Design review of a helical minibinder against BetI

The starting design was a 71-residue minibinder that laid two helices against BetI, an HTH-type transcriptional regulator from Actinomycetes. All structures and binding outcomes described here were predicted by a model, and none was measured.

Target sequence: MAKRRHVTGEATRTALMVAAERLFAERGVEGVTMREIQERAGQSNASVITYHFGSKTGLVQALIRWRNTELDRRRAELLDDAREDGREQDPGAVVWLVVRPLAESIAAGEMFVPFLARLSENPRATQEYWPADIDDWSTDLMEKLVGGAIADMPDRLRRGRAFQLYNSVLNLLGEQARAAHPISEVQLHNYVDAWVGMLTAPASEDTRALLAGG

Starting binder sequence: SEAEIDAANENLVVLEAERRKIKAEFEAKAKAIGGKSKEEYERAEKDYKKKFTKVNKKILAGQAEGQKLAL

Backbone model:
Amino acid sequence: MAKRRHVTGEATRTALMVAAERLFAERGVEGVTMREIQERAGQSNASVITYHFGSKTGLVQALIRWRNTELDRRRAELLDDAREDGREQDPGAVVWLVVRPLAESIAAGEMFVPFLARLSENPRATQEYWPADIDDWSTDLMEKLVGGAIADMPDRLRRGRAFQLYNSVLNLLGEQARAAHPISEVQLHNYVDAWVGMLTAPASEDTRALLAGG
Amino acid sequence: SEAEIDAANENLVVLEAERRKIKAEFEAKAKAIGGKSKEEYERAEKDYKKKFTKVNKKILAGQAEGQKLAL
């Protein structure tokens, strides 16, 4: 009785987060009601989300914390490998730190990447739903590593290049996950090679002239 | 305006540096405690989480404002 109830409670939380993730990946957070999530998760109790998460916002934040825990664990392993090889500042290794855990999540059938892509479409939604107390690997370290890979880039351009990389990765991989198109290793490596080029491409003379004139 | 975008970016750089400093200070304090006092660790962690959350809310707001200005 107690064991079955405990397992059912954790299973219910997970089922609600998985249902929400899939619906948010398709329609964005604002396009999905708590009733739709409840029904997709096979729950008949109208209060189930409020009971487990307090609110729809609480559910979104729990989903983000849950999924980021796994991504952080994987990124820490990859960073350790890169450090052992002396490659932690190599742009290729840095782009793989961004990409590999996301690609693994998609290969596992998770819809977190397309959910993140939807969330990123609206900066106010990201501000509202991203847990401010999350202390994850990506909060400072990825910003430092990506910034370090393009440290020679003019300051005005660096934050934009990092944004361009993240936006491209999330949207390209997210769309393939939504379409259920498998990503072969050859295709993934080809994408990463191009993303390294995107991140590290030098600012052209025309671009530098605009920065100096502006 | 260009000046507004530059000011927003500079503010984010300052806030991000503050967040890194807060985390580094907690990590150093946790290492110094070294598992010797659960109570000291919990106080340090509670103080850290409060400071981190406060700064991170400002960073999230600044990121949202920066994207709005770029449009």

Every target residue discussed is numbered above 100, and the lower numbers belong to the binder. The binder's first helix relied largely on charge, pairing E2 and D6 with target R156, E16 with R159, R19 with D140 and E143, and K23 with D135. Its second helix ran along the target loop from W130 to D135 and ended against the helix bearing P123 and Q127. Each step was compared with the parent sequence, meaning the best design up to that point.

1. D6->A changed a first-helix aspartate that formed a salt bridge with target R156. The variant, set against the parent sequence, was predicted to be an equivalent binder and was not kept. A6 had no stable contact, but I5 now rested against R156, which may have made up for the lost charge pair.

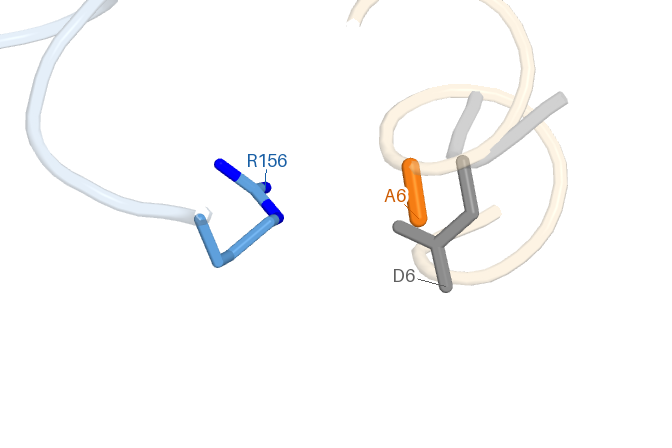
D6->A beside target R156, with the old side chain in gray, the new one in orange and the target's residues in blue. Here and below, any dashes link polar atoms that lie close in one sampled model; the text goes by what most predictions agree on, which may be fewer bonds.

2. L12->W + L60->M replaced two leucines, the first lying against target R159 and the second against W130 and A132. With these changes, the modelled hold on the target loosened, and the parent sequence stayed. The variant could not be placed reliably, so no contacts were available to explain the loss or assign it to either change.

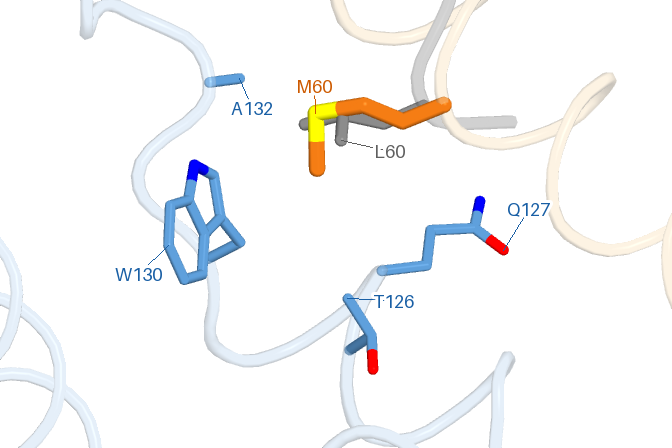
L60->M with target T126, Q127, W130 and A132.

3. E16->K reversed a charge that paired with target R159 but also sat close to the like-charged E143. Given this change, the binder was expected to bind no differently, and E16 was retained. K16 bridged to E143, while N9 replaced L12 against R159 and both R19 and Y48 lost hydrogen bonds. Trading one salt bridge for another apparently brought no net benefit.

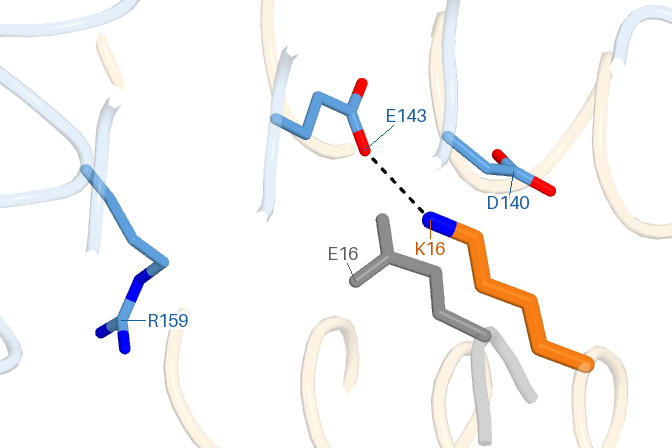
E16->K with target D140, E143 and R159.

4. F52->G + A61->K altered the second helix, where F52 lay against target I134, D135 and T139, and A61 only grazed Q127. With the pair applied, predicted binding was greatly reduced, and both were dropped. No dependable bound arrangement emerged. Glycine removes side-chain packing and tends to destabilize helices, a plausible cause, although the lysine may also have contributed.

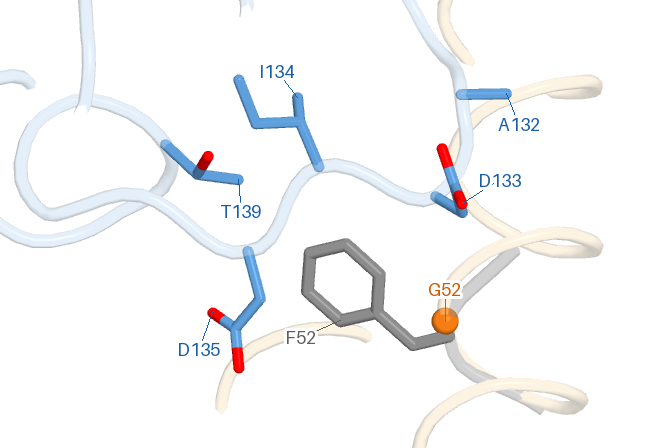
F52->G, laid onto the parent's pose, with target A132, D133, I134, D135 and T139.

5. V13->N + K68->L changed a valine that brushed target R159 and a lysine, late in the second helix, that had no regular partner. Carrying both, the binder formed a stronger predicted interaction, and this variant became the parent sequence. N13 hydrogen-bonded to R159, and L68 packed against P123 and R124. Either could explain the gain, since an amide suits arginine's polar tip and leucine suits a proline ring and arginine's aliphatic stem.

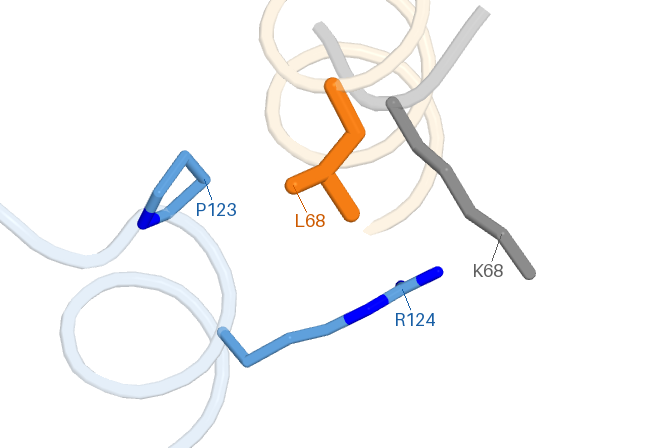
K68->L with target P123 and R124.

6. R19->E + K49->Q changed an arginine that lay against target D140 and bridged to E143, along with a second-helix lysine that made no lasting contact. Set against the parent sequence, the variant was a far weaker binder in the model and was discarded. Its position on the target was uncertain. Repulsion between E19 and the acidic patch was a likely cause, though that change was not tested alone.

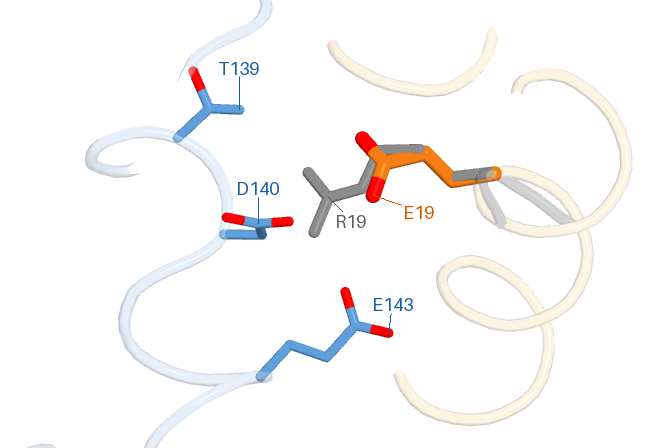
R19->E, laid onto the parent's pose, with target T139, D140 and E143.

7. L60->I + L68->E replaced the leucines that covered target W130 and A132, and P123 and R124, respectively. The computed hold on the target loosened, so both leucines stayed. I60 kept its predecessor's partners and added Q127, whereas E68 scarcely reached R124. This pointed to lost packing at position 68, without ruling out a cost from isoleucine.

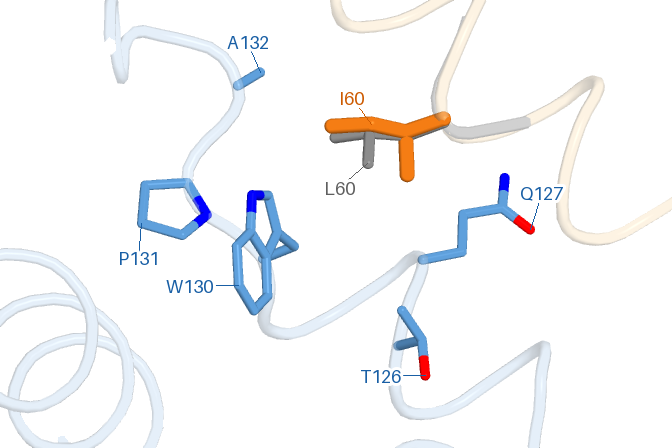
L60->I with target T126, Q127, W130, P131 and A132.

8. R20->T + G66->F changed an arginine that bridged to target E143 and a second-helix glycine with no consistent contact. Given these changes, the binder was expected to bind better, and both were carried forward. T20 had no steady partner in this model, but F66 lay across R159, G160 and F163. I5 also met R156, and N9 hydrogen-bonded to D155 and R159. The ring may have filled unused space and steadied the helix, but its share of the gain was not isolated.

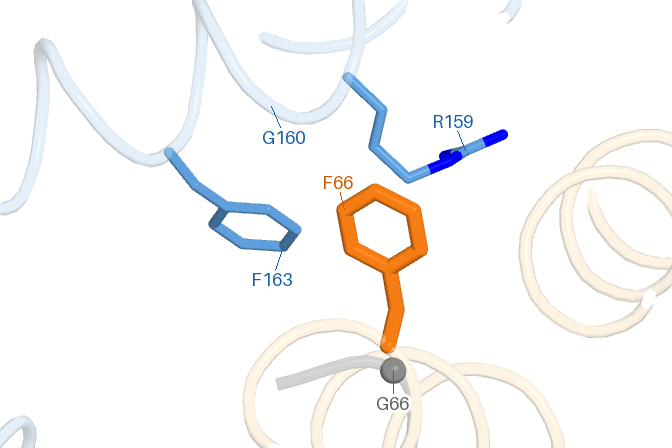
G66->F with target R159, G160 and F163.

9. N9->Y + E16->K replaced the asparagine bonded to target D155 and R159 and the glutamate lying between R159 and E143. With both applied, predicted binding was maintained, and the parent sequence stood. Y9 leaned on R159, K16 paired with E143 and D6 paired with R159, while I5, D6 and L12 lost packing. The gains and losses seemed to cancel.

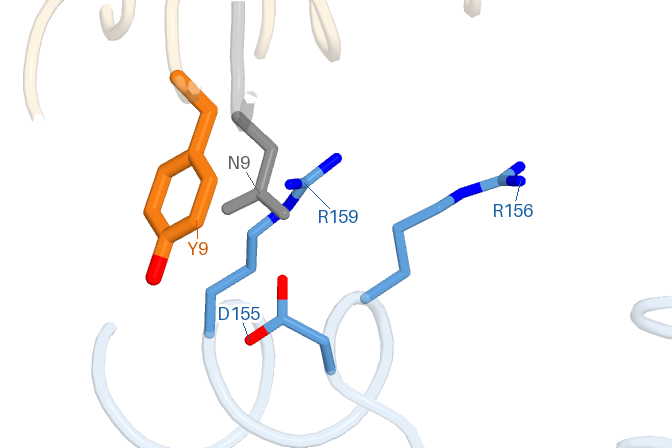
N9->Y with target D155, R156 and R159.

10. L60->H put a polar ring in place of the leucine on target W130 and A132. Carrying it, the binder formed a modelled interaction that matched that of the parent sequence, which was retained. H60 kept both partners and reached T126 and Q127, but A61, Q63 and A64 each lost a contact. The site appeared to accept a ring without rewarding it.

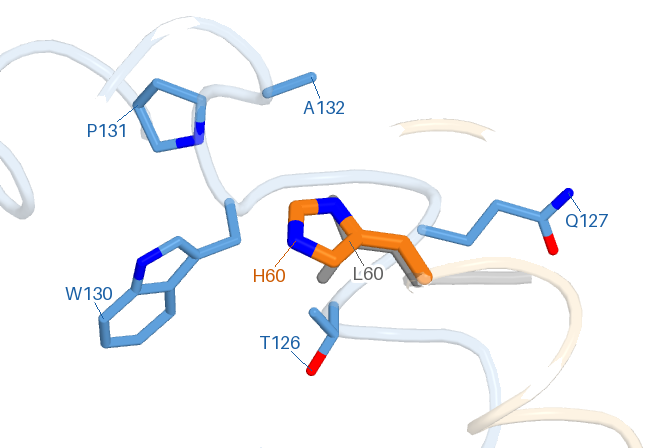
L60->H with target T126, Q127, W130, P131 and A132.

11. N9->D put a charge on the side chain that hydrogen-bonded to target D155 and R159. The variant was computed to be an equivalent binder and was not adopted. D9 formed a salt bridge with R159, but neither it nor N13 now bonded to D155, which probably offset the new attraction.

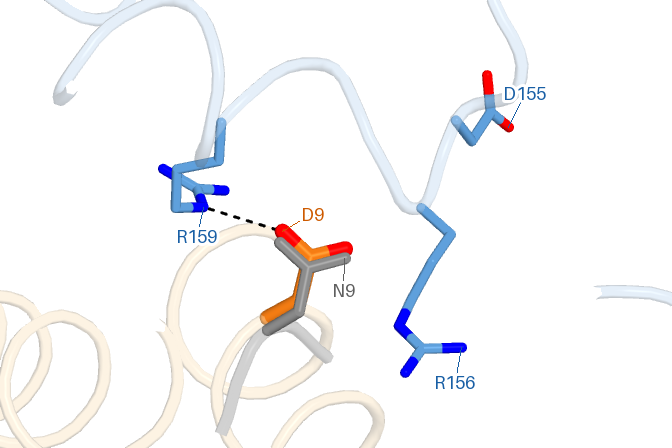
N9->D with target D155, R156 and R159.

12. F52->L shrank the hydrophobic side chain then resting on target D133, I134 and D135. With this change, the predicted hold tightened, and the variant became the parent sequence. L52 touched only D135, yet E27 gained packing against W137, Y48 against D135 and N56 against A132. E16 no longer sat close to E143, though T53 and A61 lost some packing. The smaller residue may have let its neighbours settle better around the target loop.

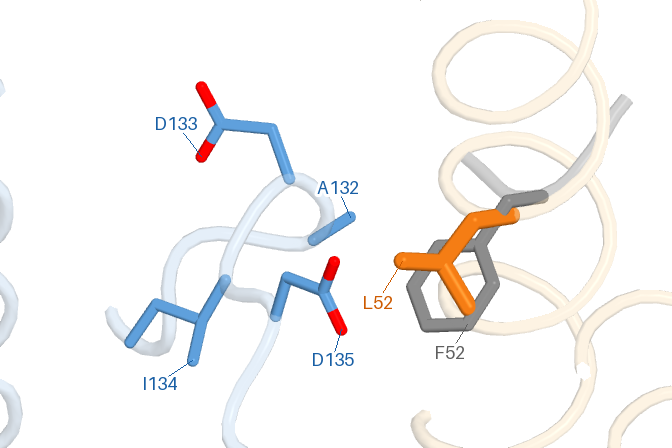
F52->L with target A132, D133, I134 and D135.

13. A61->E + F66->E replaced an alanine at the fringe of target R124 and Q127 and the ring lying on R159. Given both glutamates, the binder was expected to bind worse, and neither was kept. E61 contacted Q127 and E66 bridged to R159, but E65 lost its bridge to R124 and L71 left F163. The new charge pair seemingly failed to repay the lost contacts, though either change could have been responsible.

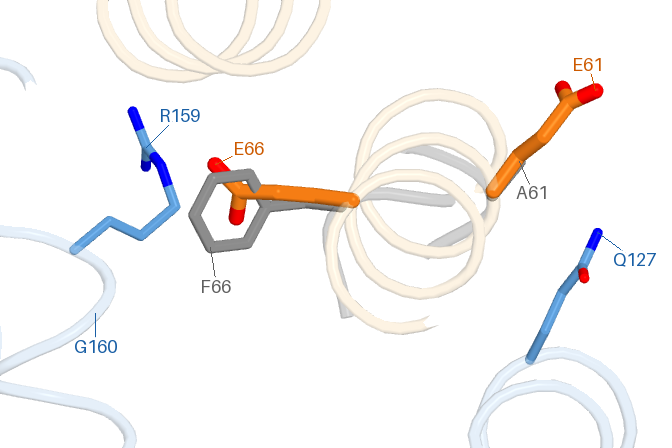
A61->E + F66->E with target Q127, R159 and G160.

14. N9->D + A61->P changed the asparagine bonded to target D155 and R159 and the alanine that skimmed R124 and Q127. With these applied, modelled binding was reduced, and the parent sequence stayed. D9 again bridged to R159 and P61 met Q127. Q63 and F66 gained packing, but N13, T20 and K57 lost contacts. Because N9->D alone had been neutral on the previous parent, a proline disturbing the second helix was the likelier cause.

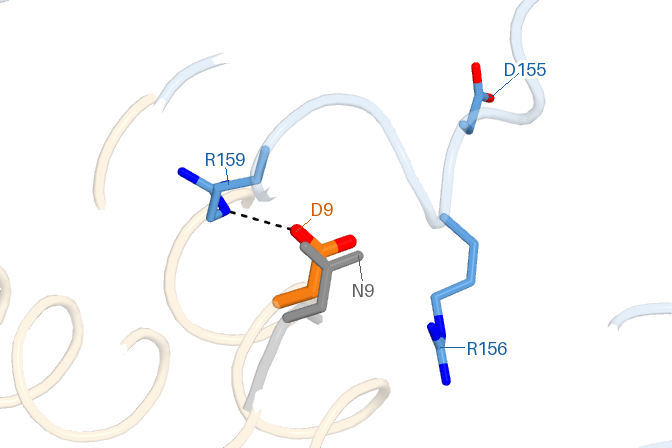
N9->D with target D155, R156 and R159.

15. N9->W + E16->Y put aromatics in place of two polar partners of target R159, the first also bonded to D155. Carrying them, the binder formed a weaker predicted interaction, and they were set aside. W9 bonded to D155 and lay on R159, while Y16 hardly reached E143. D6 picked up a bridge to R159, but I5, L12 and N13 lost contacts. Position 9 had tolerated tyrosine when K16 supplied a salt bridge, so the extra bulk or the lack of any charge pair at 16 may have mattered.

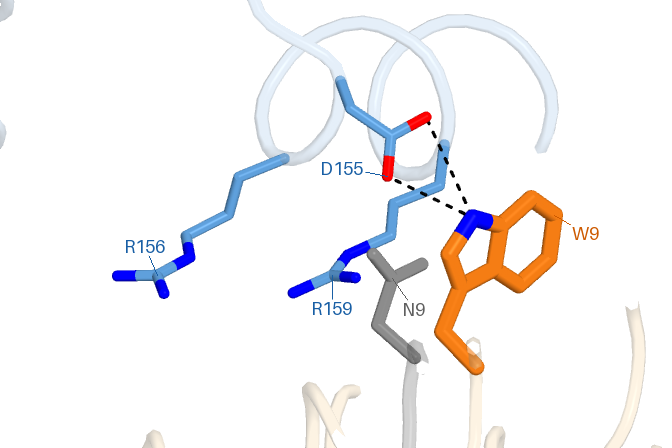
N9->W with target D155, R156 and R159.

16. K23->L + L68->V changed a lysine that lay on target W137 and bridged to D140, and the leucine on P123 and R124. Set against the parent sequence, the variant was predicted to be a weaker binder and was not kept. L23 only grazed D140, V68 only grazed P123, and E27 and A64 lost packing. R19 regained its bridge to E143, but E16 also moved near that acid. Shorter reach at both sites and the missing charge at 23 were plausible causes that could not be separated.

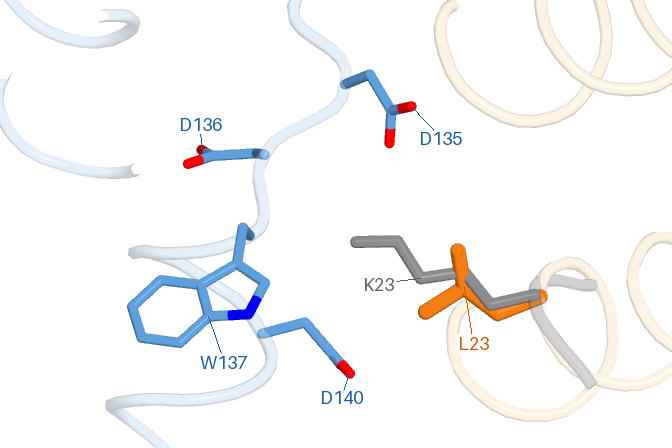
K23->L with target D135, D136, W137 and D140.

The best design came from step 12 and carried V13->N + R20->T + F52->L + G66->F + K68->L. It was predicted to bind far better than the start, with a confidently modelled interface.

Final binder sequence: SEAEIDAANENLNVLEAERTKIKAEFEAKAKAIGGKSKEEYERAEKDYKKKLTKVNKKILAGQAEFQLLAL

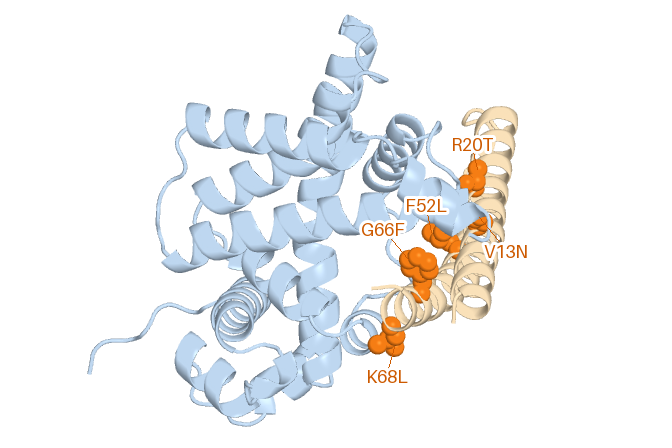
The whole final complex, with the target in pale blue, the binder in pale orange and the side chains that differ from the start as orange spheres.

Along the binder's first helix, the predictions favored polar side chains matched to the target's charges. In the best design, E2 and D6 faced R156, N9 and N13 bonded to D155 and R159, E16 paired with R159, T20 bonded to K144, and K23 engaged W137 and D140. Positions 6, 9 and 16 each tolerated some substitution. Along the second helix, they favored mostly nonpolar packing: Y48 against D135 and W137, leucine over phenylalanine at 52, leucine or histidine at 60 against W130 and A132, phenylalanine at 66 against R159, and leucine at 68 against P123 and R124.

The largest predicted losses came with glutamate at 19, beside the target's acidic patch, and glycine at 52. The predictions also disfavored variants with proline at 61, glutamates at 61 and 66, glutamate or valine at 68, leucine at 23, tryptophan at 12, or aromatics at both 9 and 16. All of these came from paired changes, so each caution applies most firmly to the pair that was tried.